# Antibody variants against a DUF4440 protein

A glutamate sits among the hydrophobic strand residues of a DUF4440 domain-containing protein from the Terrabacteria group, putting a negative charge beside a greasy patch. This series compared antibody variable fragments directed at that surface. All structures and outcomes came from prediction rather than measurement, so real binding may differ.

Target: MSSVTEAWKAWQEGFVNKDSSRLAEFFTDDFQFVRTGGARNKQETLDWTAQGGSPTSVDDLEVLYENDDVAVIIHSANTKSPATELQTDGVVMALATKRDGKFSHWRIVRQEV

Starting design: VH: QVQLQESGPGLVKPSETLSLTCTVSGFSESGYNSHWVRQAPGKGLEWLGVIYRNGNTYYNTPFTSRLTISVDTSKNQFSLKLSSVTAADTAVYYCARTRHLYFPHWGQGTLVTVSS VL: EIVLTQSPDFQSVTPKEKVTITCRASQSNIQFLHWYQQKPDQSPKLLIKHAAILESGIPSRFSGSGSGTDFTLTINSLEAEDAATYYCQQVSKGRVTFGQGTKLEIK

A model of the two together, with the target as the first chain:
């Protein structure tokens, strides 16, 4: 039973520590991260996270809905990792789908500032 | 709980600079961007500008030549300077902060009158 | 340079009626729009965020909907305390826009 808040915290830790091994525990083996223009599988997502980045605090996270099957969240977005600099502030809405107590799908919509 | 409070002179002479400060209490700076909004008597809300937490500023088009918004993080304050004021700048001035592009926090507002 | 145009500018309303206020954006790429209530001599108060999400502590008679260019704020079963001016708001390219406001008065 994974909460979206704990997955989010593990994600931010992954950016800070350049180590996505804890985040990996929240994902099913077939995990998909989906955005406009493409998708990443589990390993690609973990590798992206392990490149590092600036964490966003947990109090930035709005959990709009959560049950055993899905979570819907809003959080601030940077358009770049620390390696590429911030270009804009923005907002991300995500639908995260759960299966067998882990996240199997994480779909985002982004609004640029 | 977050609180914002405007301070500054309530009367400013034409052609001078209107200067206001917003003091933020009960809050860390994480996740919020700082704005000034004004409201002329009997009129609607008019956004003046923002300073984002990354330091970027954006000003409403009519004010780009007259407006400066700045931050003093050591005092938990952000400020407004509006130069060359006229009677048209008479309004209630609000400081406000956005989270995720909406305004959950507003100051109580301060009336500034521009008059000789 | 997005303009938000509200309708109506003013409406005299009867308690317990359903009231609908519209906000139209000049461009269709807005995904999140927000609604505020302002009573005389008070600061604006957030009602609805992200088009349809009720802010904590706001009565459930308030709701929002819409996407793209057309957004609505609905008050089901109006109460006398709902007499106020209502504003929609968005952010685009770092800049904020408010609608011109809709004033509701109780008959």
């Amino acid at each position: 039973m994974s909460s979206v808040t704990e997955a989010w915290k593990a994600w931010q830790e992954g950016f800070v520590n350049k180590d996505s091994s804890r985040l990996a525990e929240f994902f099913t083996d077939d995990f998909q991260f989906v955005r406009t223009g493409g998708a990443r599988n589990k390993q690609e997502t973990l590798d992206w996270t392990a490149q590092g980045g600036s964490p966003t605090s947990v109090d930035d996270l709005e959990v709009l809905y959560e049950n055993d099957d899905v979570a819907v969240i809003i959080h601030s977005a940077n358009t770049k990792s620390p390696a590429t600099e911030l270009q804009t502030d923005g907002v991300v809405m995500a639908l995260a789908t759960k299966r067998d107590g882990k996240f199997s799908h994480w779909r985002i919509v982004r609004q640029e500032v | 709980q977050v609180q914002l409070q405007e301070s500054g002179p309530g009367l400013v002479k034409p052609s001078e600079t209107l200067s206001l400060t917003c003091t933020v209490s009960g809050f860390s700076e994480s996740g919020y961007n700082s704005h000034w909004v004004r409201q002329a008597p009997g009129k609607g809300l008019e956004w003046l500008g923002v300073i984002y937490r990354n330091g970027n500023t954006y000003y409403n088009t009519p004010f780009t030549s007259r407006l400066t918004i700045s931050v003093d993080t050591s005092k938990n304050q952000f400020s407004l300077k509006l130069s060359s004021v006229t009677a048209a700048d008479t309004a209630v001035y609000y400081c406000a902060r956005t989270r995720h592009l909406y305004f959950p926090h507003w100051g109580q507002g301060t009336l500034v009158t521009v008059s000789s | 340079e997005i303009v938000l145009t509200q309708s109506p500018d003013f409406q005299s309303v009867t308690p317990k009626e359903k009231v609908t206020i519209t906000c139209r954006a000049s461009q269709s790429n807005i995904q999140f729009l927000h609604w505020y209530q302002q009573k005389p001599d008070q600061s604006p108060k957030l009602l609805i965020k992200h088009a349809a999400i009720l802010e904590s502590g706001i009565p459930s008679r308030f709701s929002g909907s819409g996407s793209g260019t057309d957004f609505t704020l609905t008050i089901n079963s109006l109460e006398a305390e709902d007499a106020a001016t209502y504003y929609c708001q968005q952010v685009s390219k770092g800049r904020v826009t408010f609608g011109q406001g809709t004033k509701l008065e109780i008959k």

Numbering is sequential along each chain, and residues labelled heavy or light belong to the antibody. That glutamate, target Glu62, initially hydrogen-bonded with heavy His100 and Tyr102 and formed a salt bridge with light Lys49. Each design was compared with its parent, the best design up to that point.

## Leucine at light 93

Leucine in place of light Lys93 was predicted to be neutral and was not kept. Both residues only grazed target Val113 from CDR-L3, suggesting that the charge mattered little.

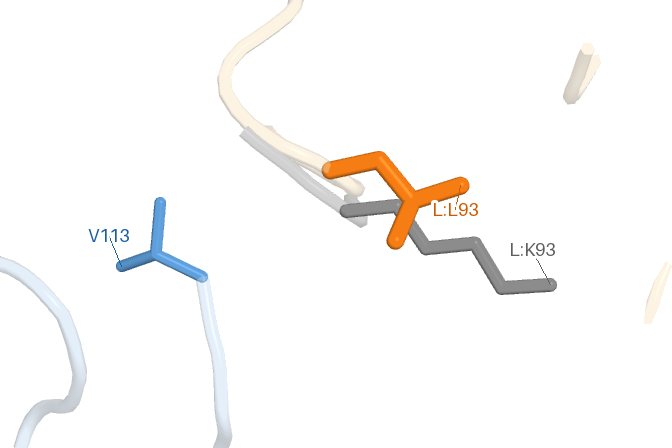
Leucine (orange) in place of light Lys93 (gray), with target Val113 (blue). These views use one predicted model apiece and draw its polar contacts as dashes; the discussion ignores those that don't recur across predictions.

## Glutamate at heavy 53, serine at light 31, arginine at light 94

Glutamate in place of heavy Arg53, serine in place of light Gln31 and arginine in place of light Gly94 were together predicted to be neutral, so the parent stayed. The new arginine paired with target Asp89 and lay against Val113, while the serine's backbone hydrogen-bonded to target Gln111. Losses may have offset these gains: heavy Tyr52 left Val113, and light Val91 lost its backbone bond to Gln111.

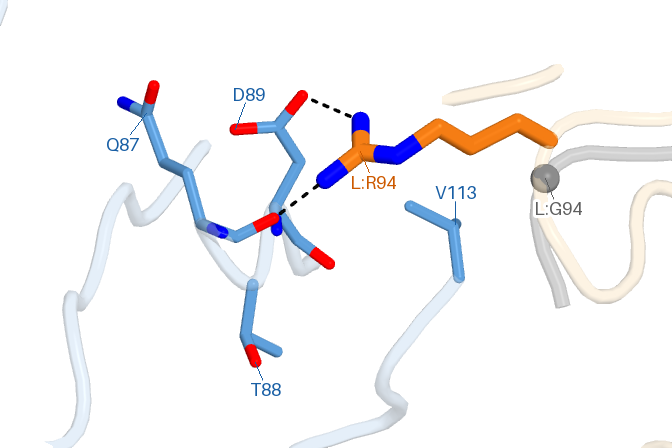
Arginine in place of light Gly94, with target Asp89 and Val113.

## Serine at heavy 56, valine at light 29, leucine at light 91

Serine in place of heavy Asn56, valine in place of light Asn29 and leucine in place of light Val91 were predicted to be beneficial, and this design became the parent.

In CDR-L3, Leu91 traded a backbone bond to target Gln111 for packing against Val113, plausibly through its longer reach. Val29 brushed Gln111, and Ser56 made no lasting contact. Elsewhere, heavy Tyr52 gained a hydrogen bond to the target backbone, while light Phe32 lost some contacts. No single change could be credited.

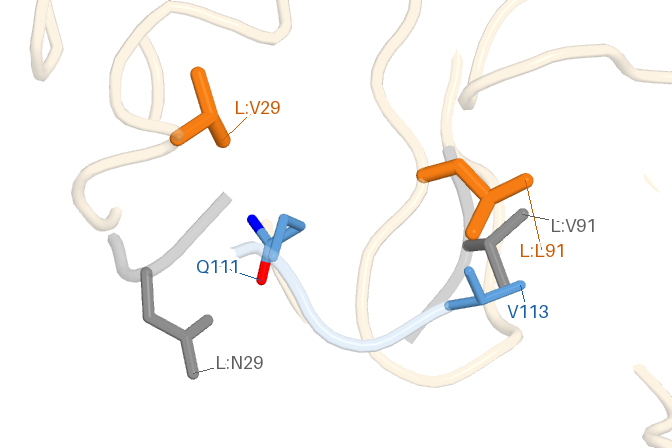
Leucine in place of light Val91 and valine in place of light Asn29, with target Gln111 and Val113.

## Histidine at light 91

Histidine in place of light Leu91 was predicted to be strongly deleterious. Leucine had rested against target Val113, where a polar ring may fit poorly, but the variant could not be placed reliably enough to tell.

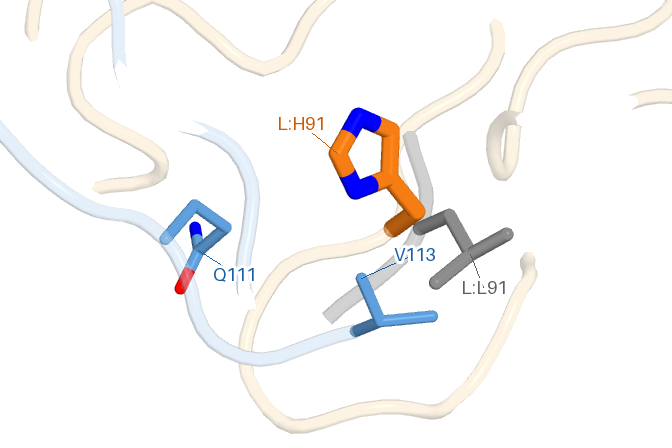
Histidine in place of light Leu91, overlaid on the parent's pose, with target Gln111 and Val113.

## Phenylalanine at light 53

Phenylalanine in place of light Ile53 was predicted to be beneficial and was carried forward. From CDR-L2, isoleucine had reached only target Leu64, whereas the ring also covered Val72 and Met93. Burying more of this hydrophobic patch probably helped. Heavy Glu29 also no longer sat near the like charge of target Asp59.

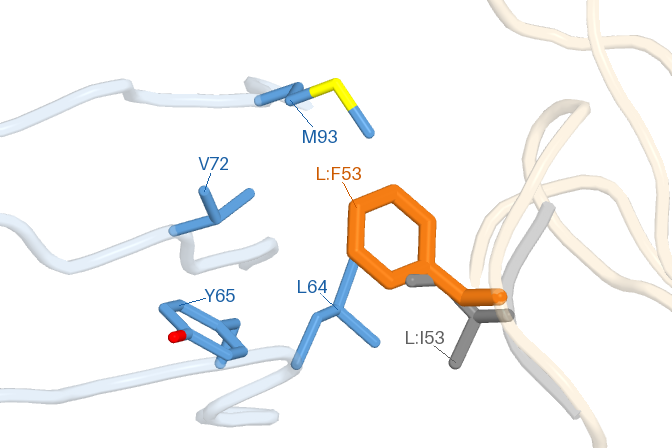
Phenylalanine in place of light Ile53, with target Leu64, Val72 and Met93.

## Tyrosine at light 93

The prediction for tyrosine in place of light Lys93 was neutral, and lysine stayed. Both packed against target Glu112 and bonded to it backbone to backbone, which needs no particular side chain. Neighbouring light Gly94 lost its bond to target Val113 without evident cost.

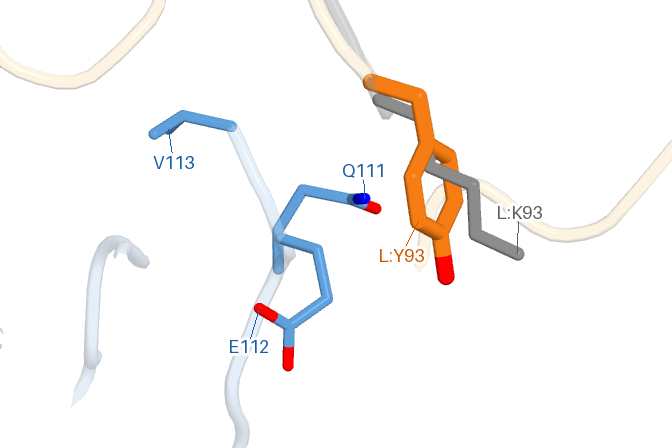
Tyrosine in place of light Lys93, with target Gln111, Glu112 and Val113.

## Phenylalanine at heavy 100

Phenylalanine in place of heavy His100 was predicted to be deleterious. This CDR-H3 histidine had hydrogen-bonded to target Asp60 and Glu62 while nestling against Ile74, His75 and Val91. Phenylalanine preserved the packing, but its ring cannot make those bonds, which likely explained the decline.

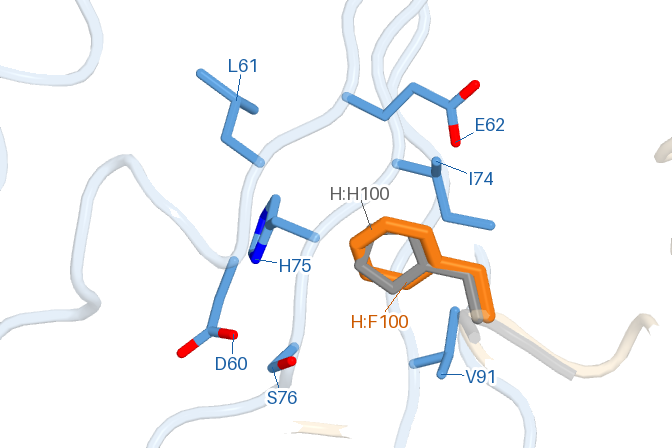
Phenylalanine in place of heavy His100, with target Asp60, Glu62 and Ile74.

## Leucine at heavy 100

With leucine in place of heavy His100, the predicted effect was strongly deleterious. Leucine still met target Ile74, His75 and Val91 but lost both bonding and packing with Asp60 and Glu62. Hydrophobic contact alone was apparently insufficient.

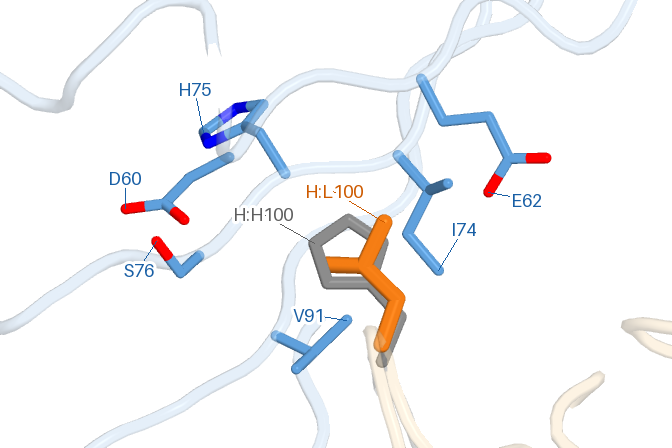
Leucine in place of heavy His100, with target Asp60, Glu62 and Val91.

## Valine at heavy 52, serine at light 32, alanine at light 94

Valine in place of heavy Tyr52, serine in place of light Phe32 and alanine in place of light Gly94 were jointly predicted to be deleterious. Valine and alanine lost their predecessors' hydrogen bonds to target Val113. Serine only skimmed target Gln111, where the ring had spanned Met93, Val109 and Gln111. Any of these losses could have contributed.

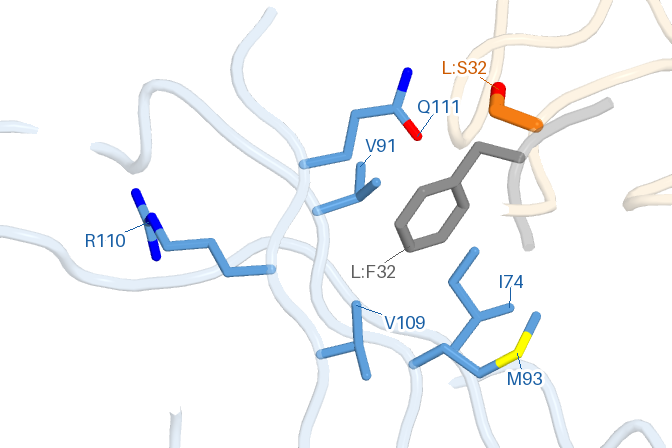
Serine in place of light Phe32, with target Met93, Val109 and Gln111.

## Lysine at heavy 99, asparagine at light 91, arginine at light 94

Combining lysine in place of heavy Arg99, asparagine in place of light Leu91 and arginine in place of light Gly94 was predicted to be deleterious. Arg99 had bonded to the backbones of target Asp59 and Asp60, but lysine, lacking its forked tip, held only Asp59. Asparagine gave up leucine's packing against target Val113. Arg94's contacts with target Asp89 and Val113 apparently could not compensate.

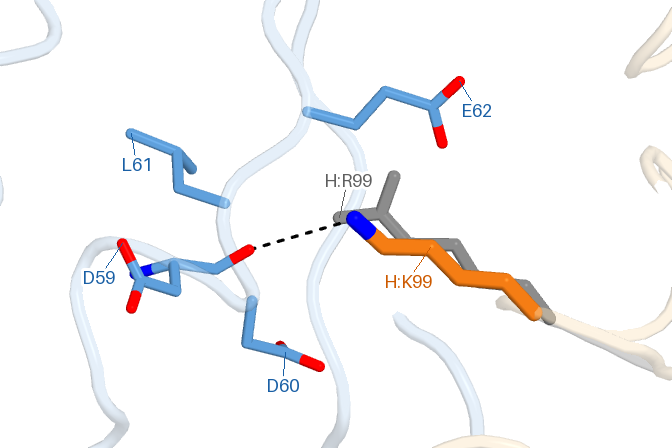
Lysine in place of heavy Arg99, with target Asp59, Asp60 and Glu62.

## Tyrosine at heavy 101

Tyrosine in place of heavy Leu101 was predicted to be highly deleterious. It retained target Val91 and Gln111 but lost Val113, and its CDR-H3 neighbours Arg99 and His100 shed some packing. The larger ring may have unsettled the loop.

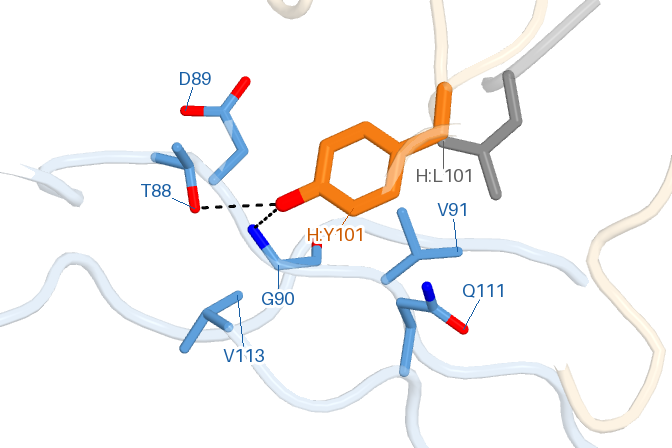
Tyrosine in place of heavy Leu101, with target Val91, Gln111 and Val113.

## Proline at heavy 101, leucine at light 53, tyrosine at light 91

Proline in place of heavy Leu101, leucine in place of light Phe53 and tyrosine in place of light Leu91 were predicted to be severely deleterious. Each original residue had touched hydrophobic target side chains. Without a trustworthy model of the new complex, the cause remained unresolved.

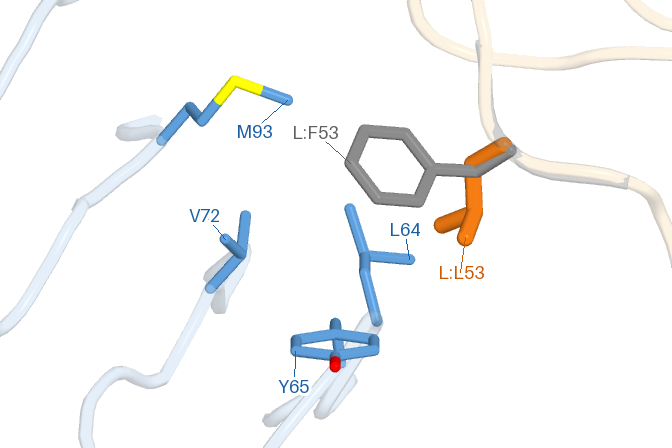
Leucine in place of light Phe53, overlaid on the parent's pose, with target Leu64, Val72 and Met93.

## Tyrosine at light 32

For tyrosine in place of light Phe32, the prediction was strongly deleterious. The CDR-L1 ring kept target Gln111 but exchanged Met93 and Val109 for Val91. Burying a hydroxyl without a partner is costly, which may have driven the ring from its hydrophobic seat.

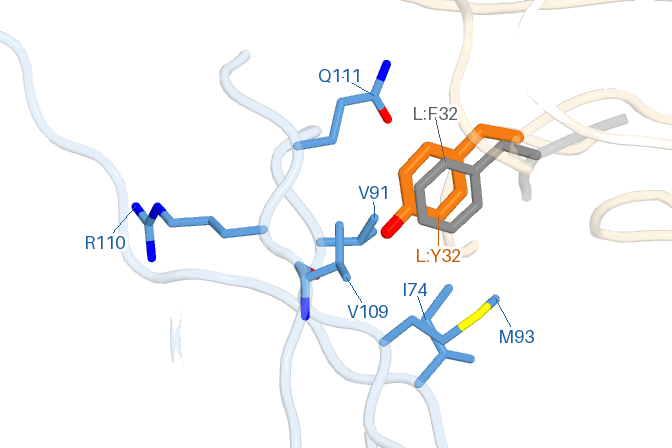
Tyrosine in place of light Phe32, with target Val91, Met93, Val109 and Gln111.

## Tyrosine at heavy 31

Tyrosine in place of heavy Gly31 was predicted to be neutral and was not retained. It added packing from CDR-H1 against target Ser57 and Asp60, where glycine had no stable contact. The contacts did not explain why this brought no gain.

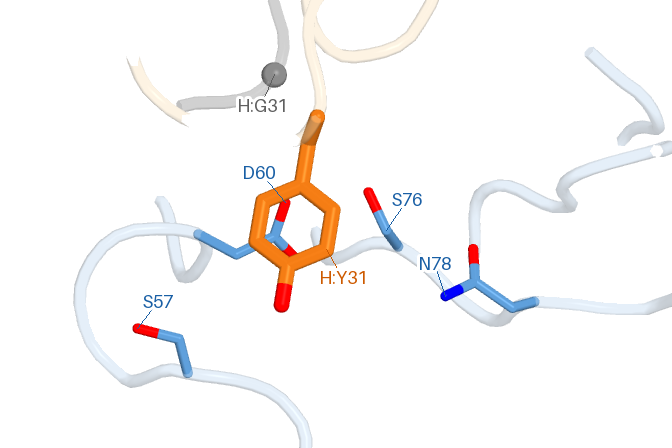
Tyrosine in place of heavy Gly31, with target Ser57 and Asp60.

## Lysine at heavy 100

Lysine in place of heavy His100 was predicted to be strongly deleterious. It formed a salt bridge with target Asp60 but lost Glu62, and heavy Arg99 lost its bonds to the target backbone. A complementary charge seemed a poor substitute for histidine's compact, polar ring.

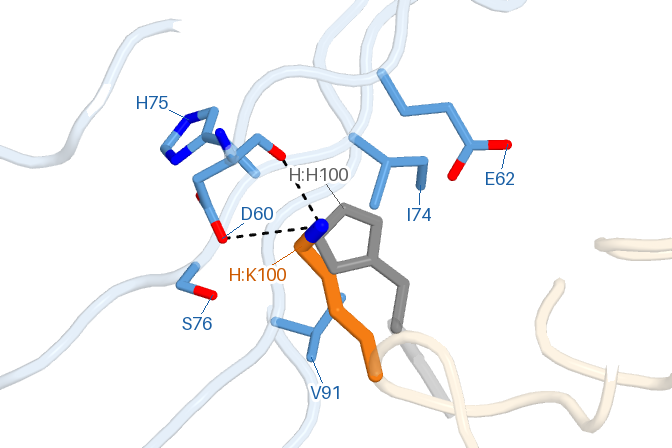
Lysine in place of heavy His100, with target Asp60, Glu62 and Ser76.

## Phenylalanine at heavy 52

Phenylalanine in place of heavy Tyr52 had a neutral predicted effect, leaving the parent unchanged. The CDR-H2 ring still leaned on target Val113, so the lost hydrogen bond to that residue's backbone appeared dispensable.

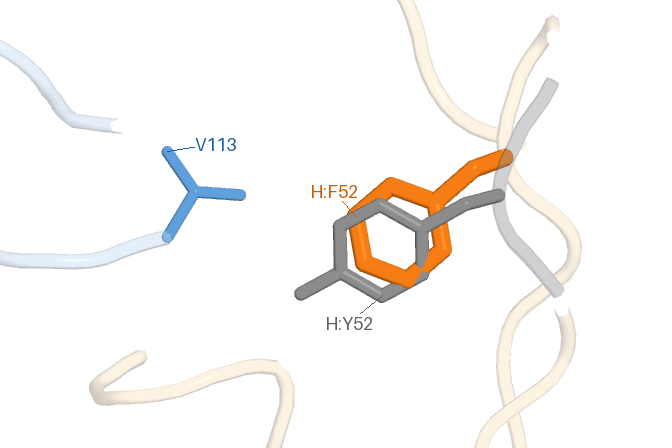
Phenylalanine in place of heavy Tyr52, with target Val113.

## Histidine at heavy 52, proline at light 92, aspartate at light 94

Together, histidine in place of heavy Tyr52, proline in place of light Ser92 and aspartate in place of light Gly94 were predicted to be deleterious. Histidine left target Val113 to bond with Asp89, proline loosened contact with target Gln111, and aspartate lost glycine's backbone bond to Val113. The combination probably weakened the hold on the target's C-terminus.

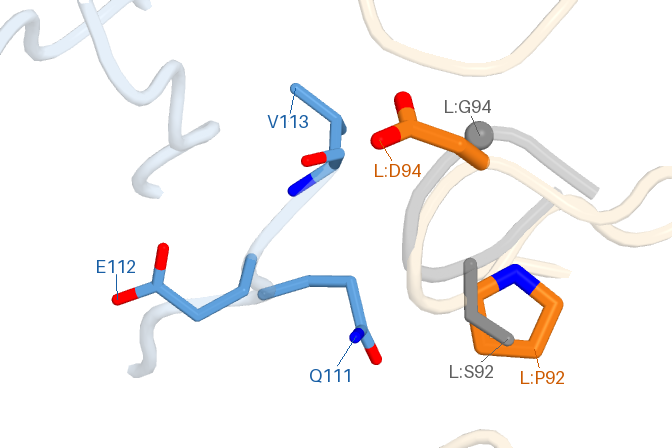
Proline in place of light Ser92 and aspartate in place of light Gly94, with target Gln111, Glu112 and Val113.

## The resulting design

The best design carried serine in place of heavy Asn56 and, on the light chain, valine in place of Asn29, phenylalanine in place of Ile53 and leucine in place of Val91. Relative to the start, this set was predicted to be strongly beneficial.

Final design: VH: QVQLQESGPGLVKPSETLSLTCTVSGFSESGYNSHWVRQAPGKGLEWLGVIYRNGSTYYNTPFTSRLTISVDTSKNQFSLKLSSVTAADTAVYYCARTRHLYFPHWGQGTLVTVSS VL: EIVLTQSPDFQSVTPKEKVTITCRASQSVIQFLHWYQQKPDQSPKLLIKHAAFLESGIPSRFSGSGSGTDFTLTINSLEAEDAATYYCQQLSKGRVTFGQGTKLEIK

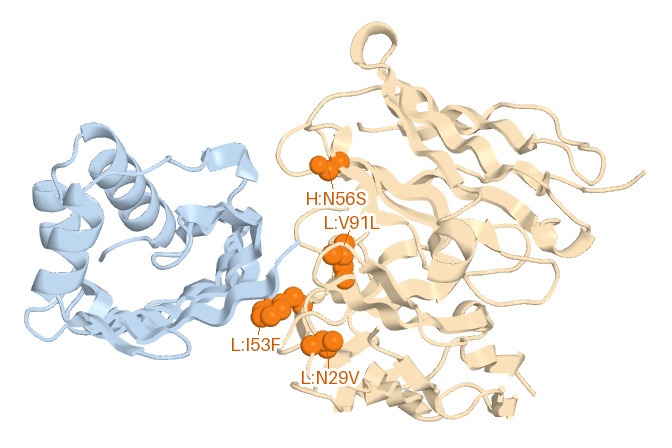
The final complex, with the target pale blue, the antibody pale orange and side chains that differ from the start as orange spheres.

## What this target wants

At target Asp60 and Glu62, the predictions favored histidine at heavy 100, which combined hydrogen bonding with packing as phenylalanine, leucine and lysine did not manage across both acids. Heavy Arg99, heavy Tyr102 and light Lys49 completed that polar network.

Across the hydrophobic strands, they favored phenylalanine at light 53 and light 32, and leucine at heavy 101. Tyrosine was a choice to avoid at the latter two positions.

Around target Val113, the preferred arrangement was leucine rather than histidine at light 91, with tyrosine or phenylalanine at heavy 52. Light Gly94 supplied a backbone bond, though it was never changed alone, while light 93 tolerated different side chains. Overall, the predictions favored covering more hydrophobic surface while preserving the polar network, and an added salt bridge was no guarantee of improvement.